The target is a DUF3024 domain-containing protein from Larkinella punicea, or possibly one domain of it: MPMDILTTVDIIEIMENYIEKVRPPENIRKQLDLSYRIEDQSVILTEIRPIWNNPSESAEYSYAKATFIKSKNVWKIFWLRANLKWYSYEPMPEVSTLKEFLEIIDEDDYHCFKG

The starting design is a 73-residue minibinder: MSEFSRILRALRIRQRKRVEEYVESDDEEALIPFLEELLAEVQGIGESAGPSSASEVKVLERIIPRVMDYVRQ

Backbone model:
Amino acid sequence: MPMDILTTVDIIEIMENYIEKVRPPENIRKQLDLSYRIEDQSVILTEIRPIWNNPSESAEYSYAKATFIKSKNVWKIFWLRANLKWYSYEPMPEVSTLKEFLEIIDEDDYHCFKG
Amino acid sequence: MSEFSRILRALRIRQRKRVEEYVESDDEEALIPFLEELLAEVQGIGESAGPSSASEVKVLERIIPRVMDYVRQ
Repeated sequence: MPMDILTTVDIIEIMENYIEKVRPPENIRKQLDLSYRIEDQSVILTEIRPIWNNPSESAEYSYAKATFIKSKNVWKIFWLRANLKWYSYEPMPEVSTLKEFLEIIDEDDYHCFKG
Repeated sequence: MSEFSRILRALRIRQRKRVEEYVESDDEEALIPFLEELLAEVQGIGESAGPSSASEVKVLERIIPRVMDYVRQ
């Protein structure tokens, strides 16, 4: 179930500003870029990298997810493990705002998100 | 704050207010042309503003089309 349009516009503003701030310089983006997508109640951060055995192609790899829980008014934080399953981010499973989620991703104190 | 940064912020505020009006009216035929004109304004600012506003222009150039895509769903 998608979020309403006003909430979505707020999320787009937050995420587009964040990605522009943290994206690699243009000349590096063929080798590593960052992006995001919005799916239902979730914002998902992705990396874009060439495929190692076919470097003319790129793959998009999800690494962090925040899911909005409307009844609690919180964002649950998940990270993607090597088995490609989402796990709760145990050091801080919930935050109040999407910006707090992004701060946790930037800090990455437990090396869960970017490998 | 540069004059271009204030103009770009005003455009973001105009976009938000117009989307709020869209929530009440559901009038895609009114919203889409507005957003297209707004995008053209941002692109024109990018041509004039030079490197000090380049990041702000790039961000707004991505925001506006994303909003249009959500409306068109």

The site is mostly helical. It runs from the target's largely hydrophobic I5, L6, T8, V9 and I12 to a more polar stretch with E13, E16, N17, I19 and E20, and includes R23 in a loop and S35, Y36 and R37 in a strand. The binder meets it with helices 1 and 3. All the structures and binding outcomes described here come from computation, and none has been measured. Each candidate is made from the running best, initially the starting design, and compared with it.

The first candidate carries E20K, reversing the charge of a helix 1 glutamate that rests against the target's L6. The modelled interface deteriorates. The lysine still touches L6, while the binder's V23 slips from the target's L6 to I5. Positive charge may be unwelcome on this already arginine-rich helix, though the contacts give no clear cause.

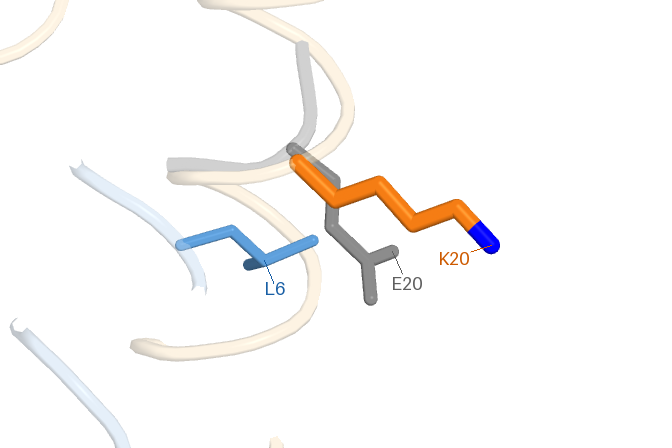
E20K beside the target's L6, with the old side chain in gray, the new one in orange and target residues in blue. Each close-up shows one of several predicted models, with close polar atoms joined by dashes; the text goes by what most predictions agree on, which may be fewer bonds.

R12P replaces a helix 1 arginine that only grazes the target's E13 and N17. The modelled interface deteriorates sharply, and no reliable pose is found. Proline lacks the backbone NH needed for helical hydrogen bonding, so the damage is probably to the helix itself.

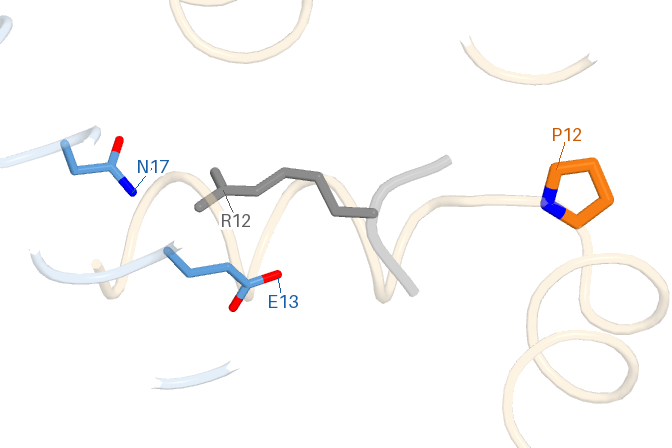
R12P laid onto the earlier pose, with the target's E13 and N17.

In V19F, an aromatic ring replaces a helix 1 valine that packs against the target's I5, L6 and V9. Here the modelled interface deteriorates. Phenylalanine reaches the same residues, but the binder's R62 loses its hydrogen bond to the backbone of the target's E16. The extra bulk may nudge helix 3 out of place.

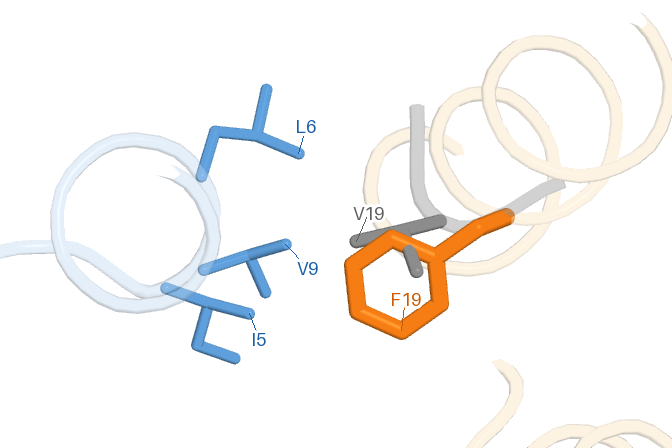
V19F with the target's I5, L6 and V9.

One turn along, V23N puts an amide in place of a valine touching the target's L6. The modelled interface improves, and this candidate becomes the running best. The asparagine lies against both I5 and L6 of the target. A small polar group may suit the rim of a hydrophobic patch, where it can pack while staying partly in water.

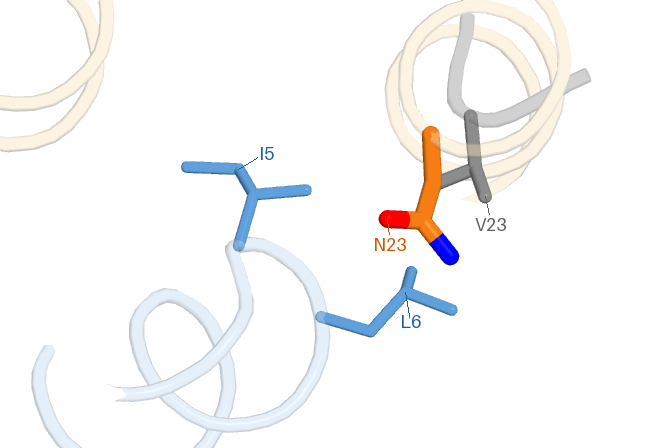
V23N with the target's I5 and L6.

On helix 3, K58R changes a lysine that just brushes the target's E20. With arginine the modelled interface improves, so the mutation joins V23N in the running best. R58 packs against that glutamate and forms a salt bridge with it, and the binder's S55 now touches and hydrogen-bonds to it too. Arginine's longer reach and broad charged group probably engage the carboxylate more readily.

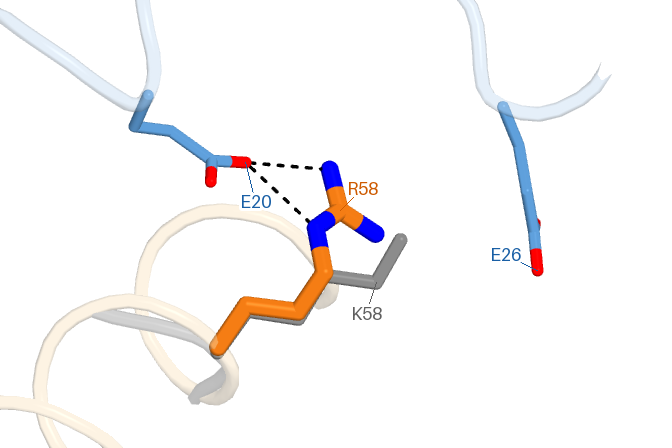
K58R with the target's E20 and E26.

S55G removes the serine side chain that now bonds to the target's E20. A large deterioration of the modelled interface follows. Glycine hardly reaches the glutamate, and the binder's R62 loses both its salt bridge to it and its hydrogen bond to the target's E16 backbone. The serine seems to support the surrounding polar network, and flexible glycine may also loosen the helix.

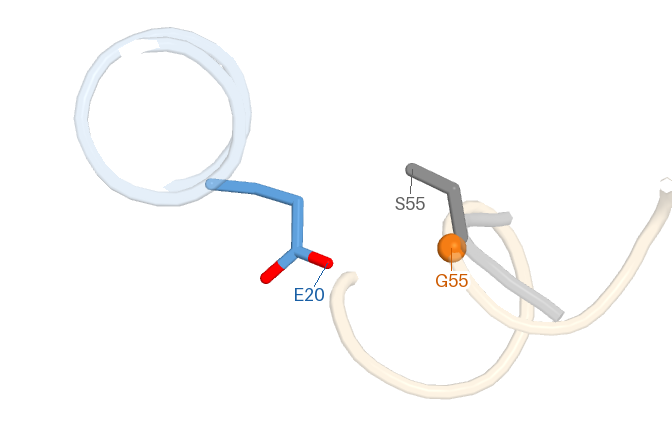
S55G with the target's E20.

The next candidate combines Y22F, R62K and R66I. The binder's Y22 packs on the target's I5. R62 forms salt bridges with the target's E16 and E20 and bonds to the E16 backbone, while R66 pairs with E16, lies against I12 and Y36, and bonds to the Y36 backbone. The modelled interface deteriorates severely, leaving no dependable pose. Losing the arginines is a plausible cause, but the mutations cannot be judged separately.

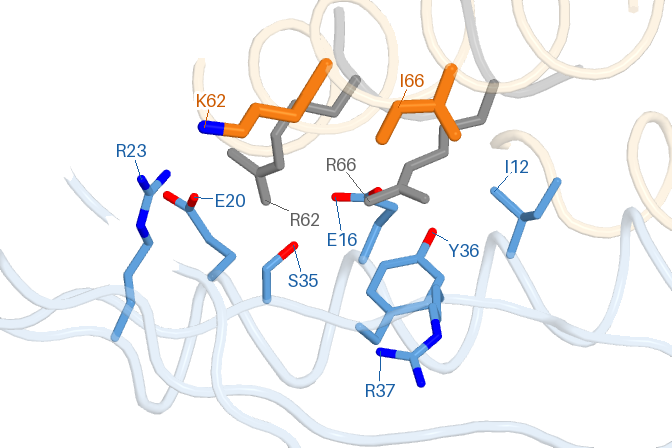
R66I and R62K laid onto the earlier pose, with target residues including I12, E16, E20 and Y36.

E20L, S55Y and I63L alter the binder's contacts with, respectively, the target's L6, its E20, and its I12, E13 and E16. Together they make the modelled interface deteriorate greatly. The binder's L20 still touches L6, although its N23 no longer does. Y55 trades the hydrogen bond to the target's E20 for one to the N17 backbone, and L63 loses touch with E16. New contacts appear, including the binder's R12 against the target's E13, but apparently do not compensate.

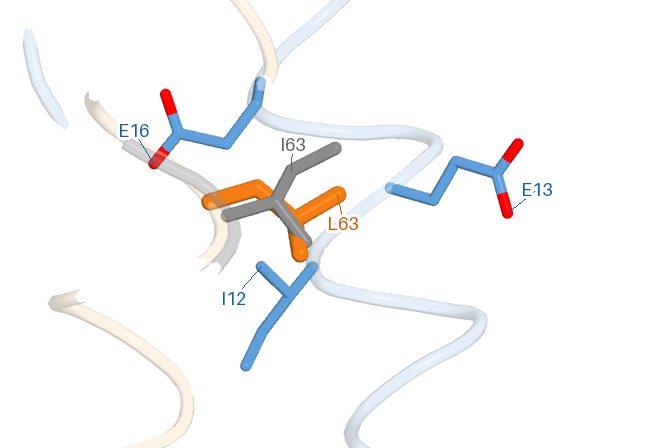
I63L with the target's I12, E13 and E16.

V59Y and V67A change two helix 3 valines, the first packed against the target's E16, N17 and E20, the second against its V9. The modelled interface deteriorates so far that no credible pose remains. Tyrosine may be too large for the space at position 59, though the smaller side chain at 67 could contribute.

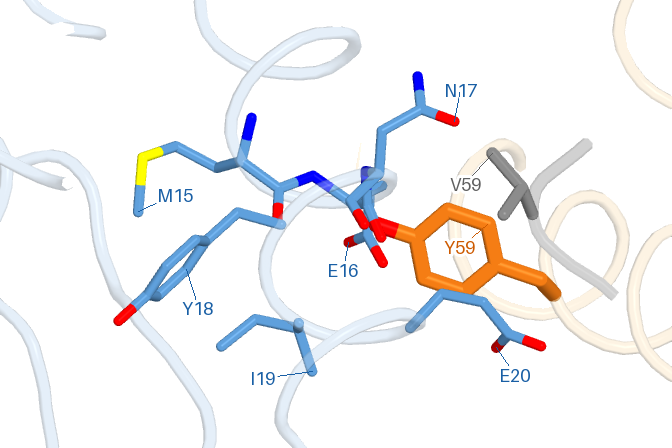
V59Y laid onto the earlier pose, with target residues M15 through E20.

Another candidate pairs S55Y with R66I, replacing the serine bonded to the target's E20 and the arginine spanning its I12, E16 and Y36. The modelled interface deteriorates steeply, and the binder has no convincing placement. Isoleucine can form neither a salt bridge nor a side-chain hydrogen bond, and tyrosine may crowd the serine's spot. Either or both could be responsible.

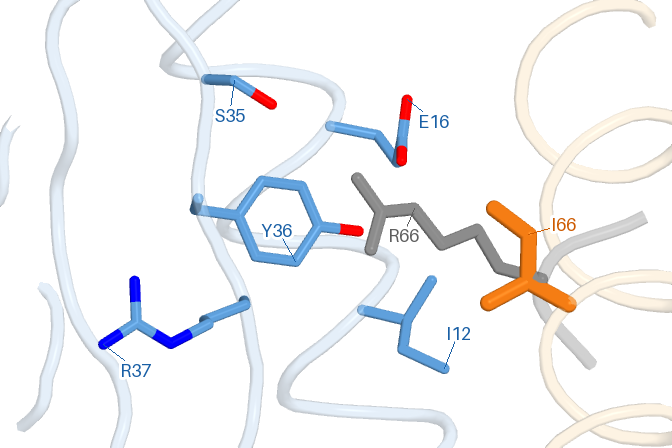
R66I with the target's I12, E16, S35, Y36 and R37.

R16L, V57A and V67T come together. The binder's R16 forms a salt bridge with the target's D10, V57 has no lasting target contact, and V67 packs on the target's V9. The modelled interface improves, and all three mutations enter the running best. L16 only skims the target's V9, T67 lightly touches V9 and I12, and A57 stays out of contact. The binder's E20 also leaves the target's L6. These contacts do not explain the gain, but they suggest that the D10 salt bridge is dispensable.

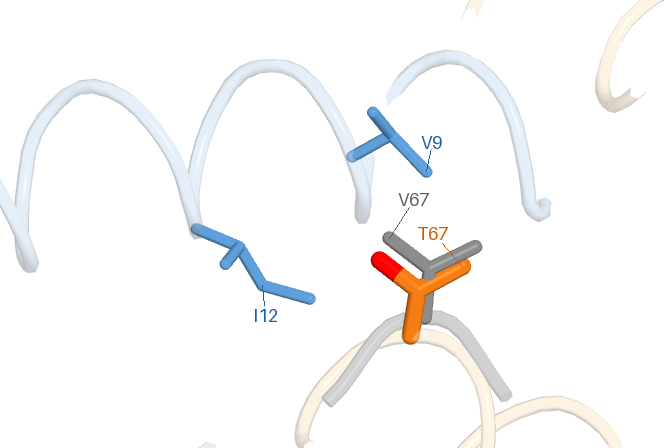
V67T with the target's V9 and I12.

Next come L16G, N23I and Y70L. The binder's L16 grazes the target's V9, N23 lies against its I5 and L6, and Y70 packs on its I5 and T8 while bonding to the M3 backbone. The modelled interface deteriorates drastically, with no trustworthy pose. Glycine may destabilize helix 1, and isoleucine restores a branched hydrophobic side chain where asparagine outperformed valine, but no single mutation can be blamed.

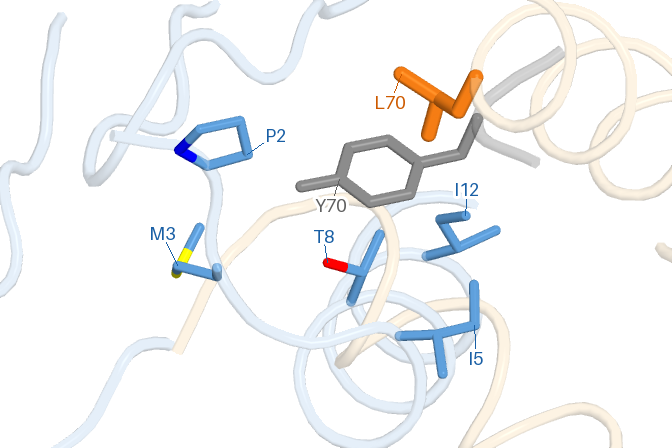
Y70L laid onto the earlier pose, with the target's P2, M3, I5, T8 and I12.

L16V, R62D and R66N change the leucine near the target's V9 and both arginines paired with its E16. By now R66 also hydrogen-bonds to the target's S35. Again the modelled interface deteriorates heavily. The binder adopts a different pose, in which none of the new residues holds a target contact. Aspartate would likely be repelled by the target's E16 and E20, and asparagine lacks arginine's charge and reach.

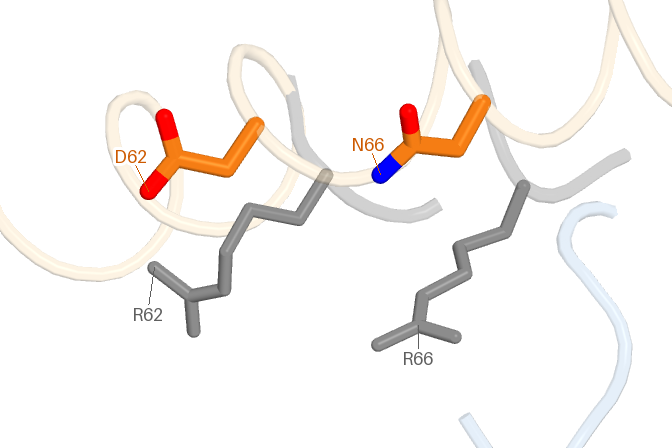
R66N and R62D, with the old binder laid onto the new pose and no target residue close enough to draw.

R12S and R62A shorten two binder arginines. R12 now packs and forms a salt bridge with the target's E13, while R62 links its E16 and E20. The result is a major deterioration of the modelled interface, which no longer settles into a reliable pose. Taking positive partners away from this acidic stretch is the likely reason, although each arginine's share is unknown.

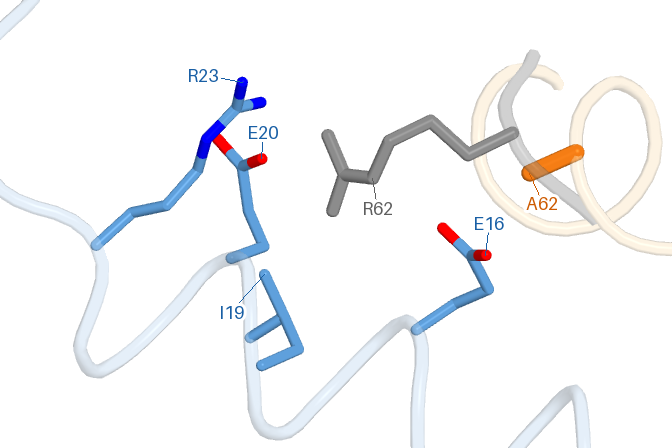
R62A with the target's E16, I19, E20 and R23.

On its own, I63A trims the helix 3 isoleucine that sits against the target's I12, E13 and E16. The modelled interface deteriorates. Alanine makes only faint contact with I12 and E16, and although the binder's V19 and E20 regain the target's L6, that seems not to replace the lost central packing.

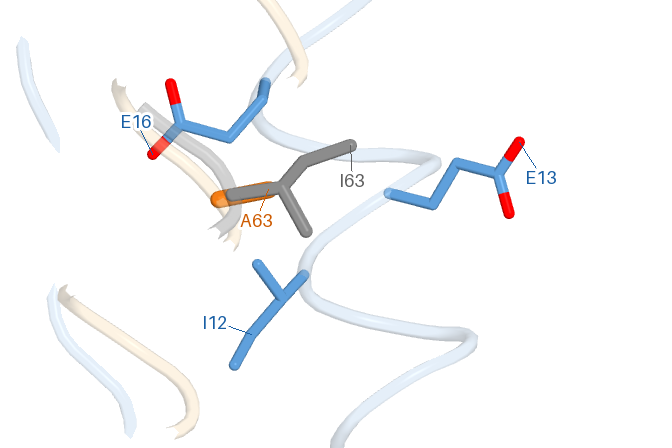
I63A with the target's I12, E13 and E16.

E56M replaces a helix 3 glutamate that has no persistent contact with the target. The modelled interface deteriorates dramatically. Methionine makes no steady contact either, yet the pose shifts, the binder's N23 leaves the target's L6, and S55 loses its bond to the target's E20. The effect is presumably indirect, perhaps through the way the start of helix 3 is held.

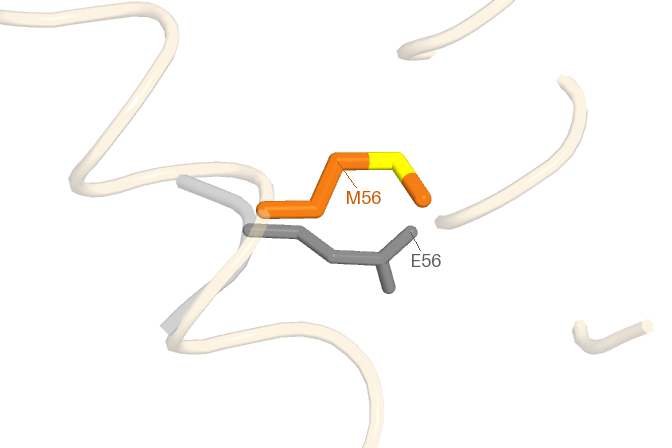
E56M, with no target residue close enough to draw.

D26G and Y70A change a loop aspartate with no steady target contact and the tyrosine that meets the target's M3, I5 and T8. The modelled interface improves, and both mutations pass into the running best. G26 remains out of contact, while A70 barely reaches the target's I5 and T8. Glycine may ease the loop's turn, or alanine may let helix 3 settle more comfortably. The contacts cannot decide, but the tyrosine appears unnecessary.

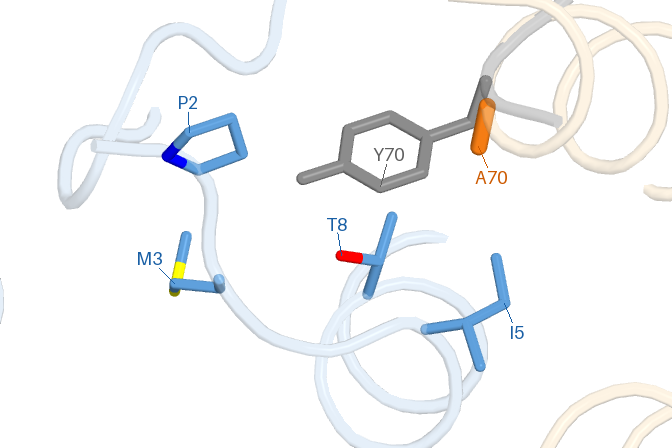
Y70A with the target's P2, M3, I5 and T8.

Y22L and S55L put leucines in place of the tyrosine on the target's I5 and the serine bonded to its E20. The modelled interface deteriorates by a wide margin. L22 loses steady contact, and L55 touches the glutamate but cannot hydrogen-bond through its side chain. The binder's R58 stops packing on the target's E20, V59 leaves N17, and R62 loses its bond to the E16 backbone. This echoes the disruption seen with S55G, though Y22L may share the responsibility.

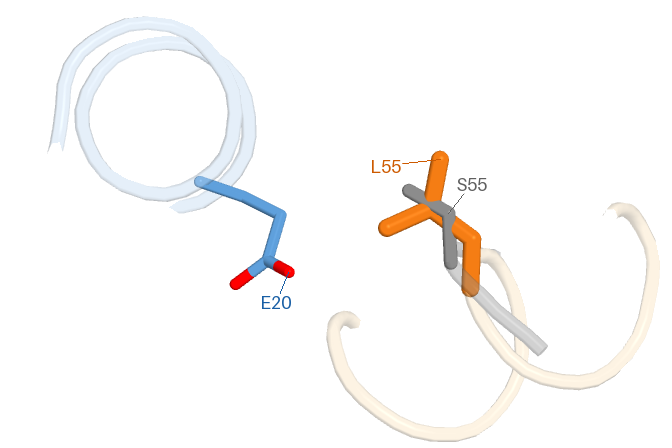
S55L with the target's E20.

The best design overall carries R16L, V23N, D26G, V57A, K58R, V67T and Y70A, and its modelled interface is confidently predicted and greatly improved over the start: MSEFSRILRALRIRQLKRVEEYNESGDEEALIPFLEELLAEVQGIGESAGPSSASEARVLERIIPRTMDAVRQ

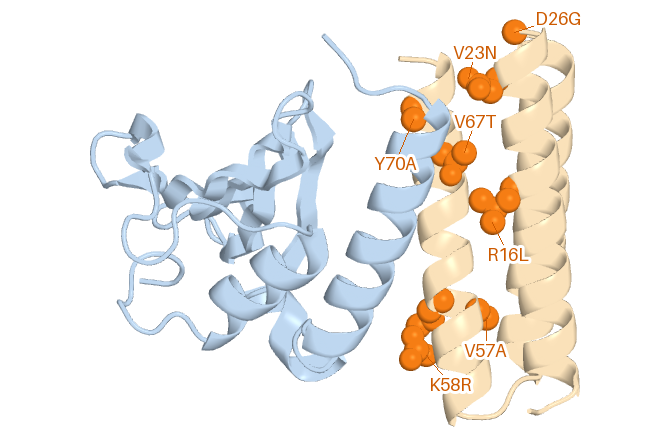
The final complex, with the target in pale blue, the binder in pale orange and side chains that differ from the start as orange spheres.

For this target, the predictions favor a binder whose helix 3 answers the acidic stretch with arginines: R58 for the target's E20, R62 for its E16 and E20, and R66 for its E16 and the strand at S35 and Y36. The binder's R12 adds a partner for the target's E13. Of these arginines only R58 is tested in isolation, but every candidate replacing R62 or R66 fares far worse. Around them, the models prefer a small hydrogen-bonding serine at binder position 55, a compact valine at 59 and the hydrophobic bulk of isoleucine at 63.

At the target's I5 and L6, the predictions favor asparagine at binder position 23, with Y22 retained alongside. Binder positions 16, 67 and 70 appear to need little direct contact. The predictions argue against proline within helix 1, phenylalanine at binder position 19, lysine at 20, and glycine or large side chains at 55. They also favor keeping the binder's E56, which seems to matter for the pose even without a steady contact of its own.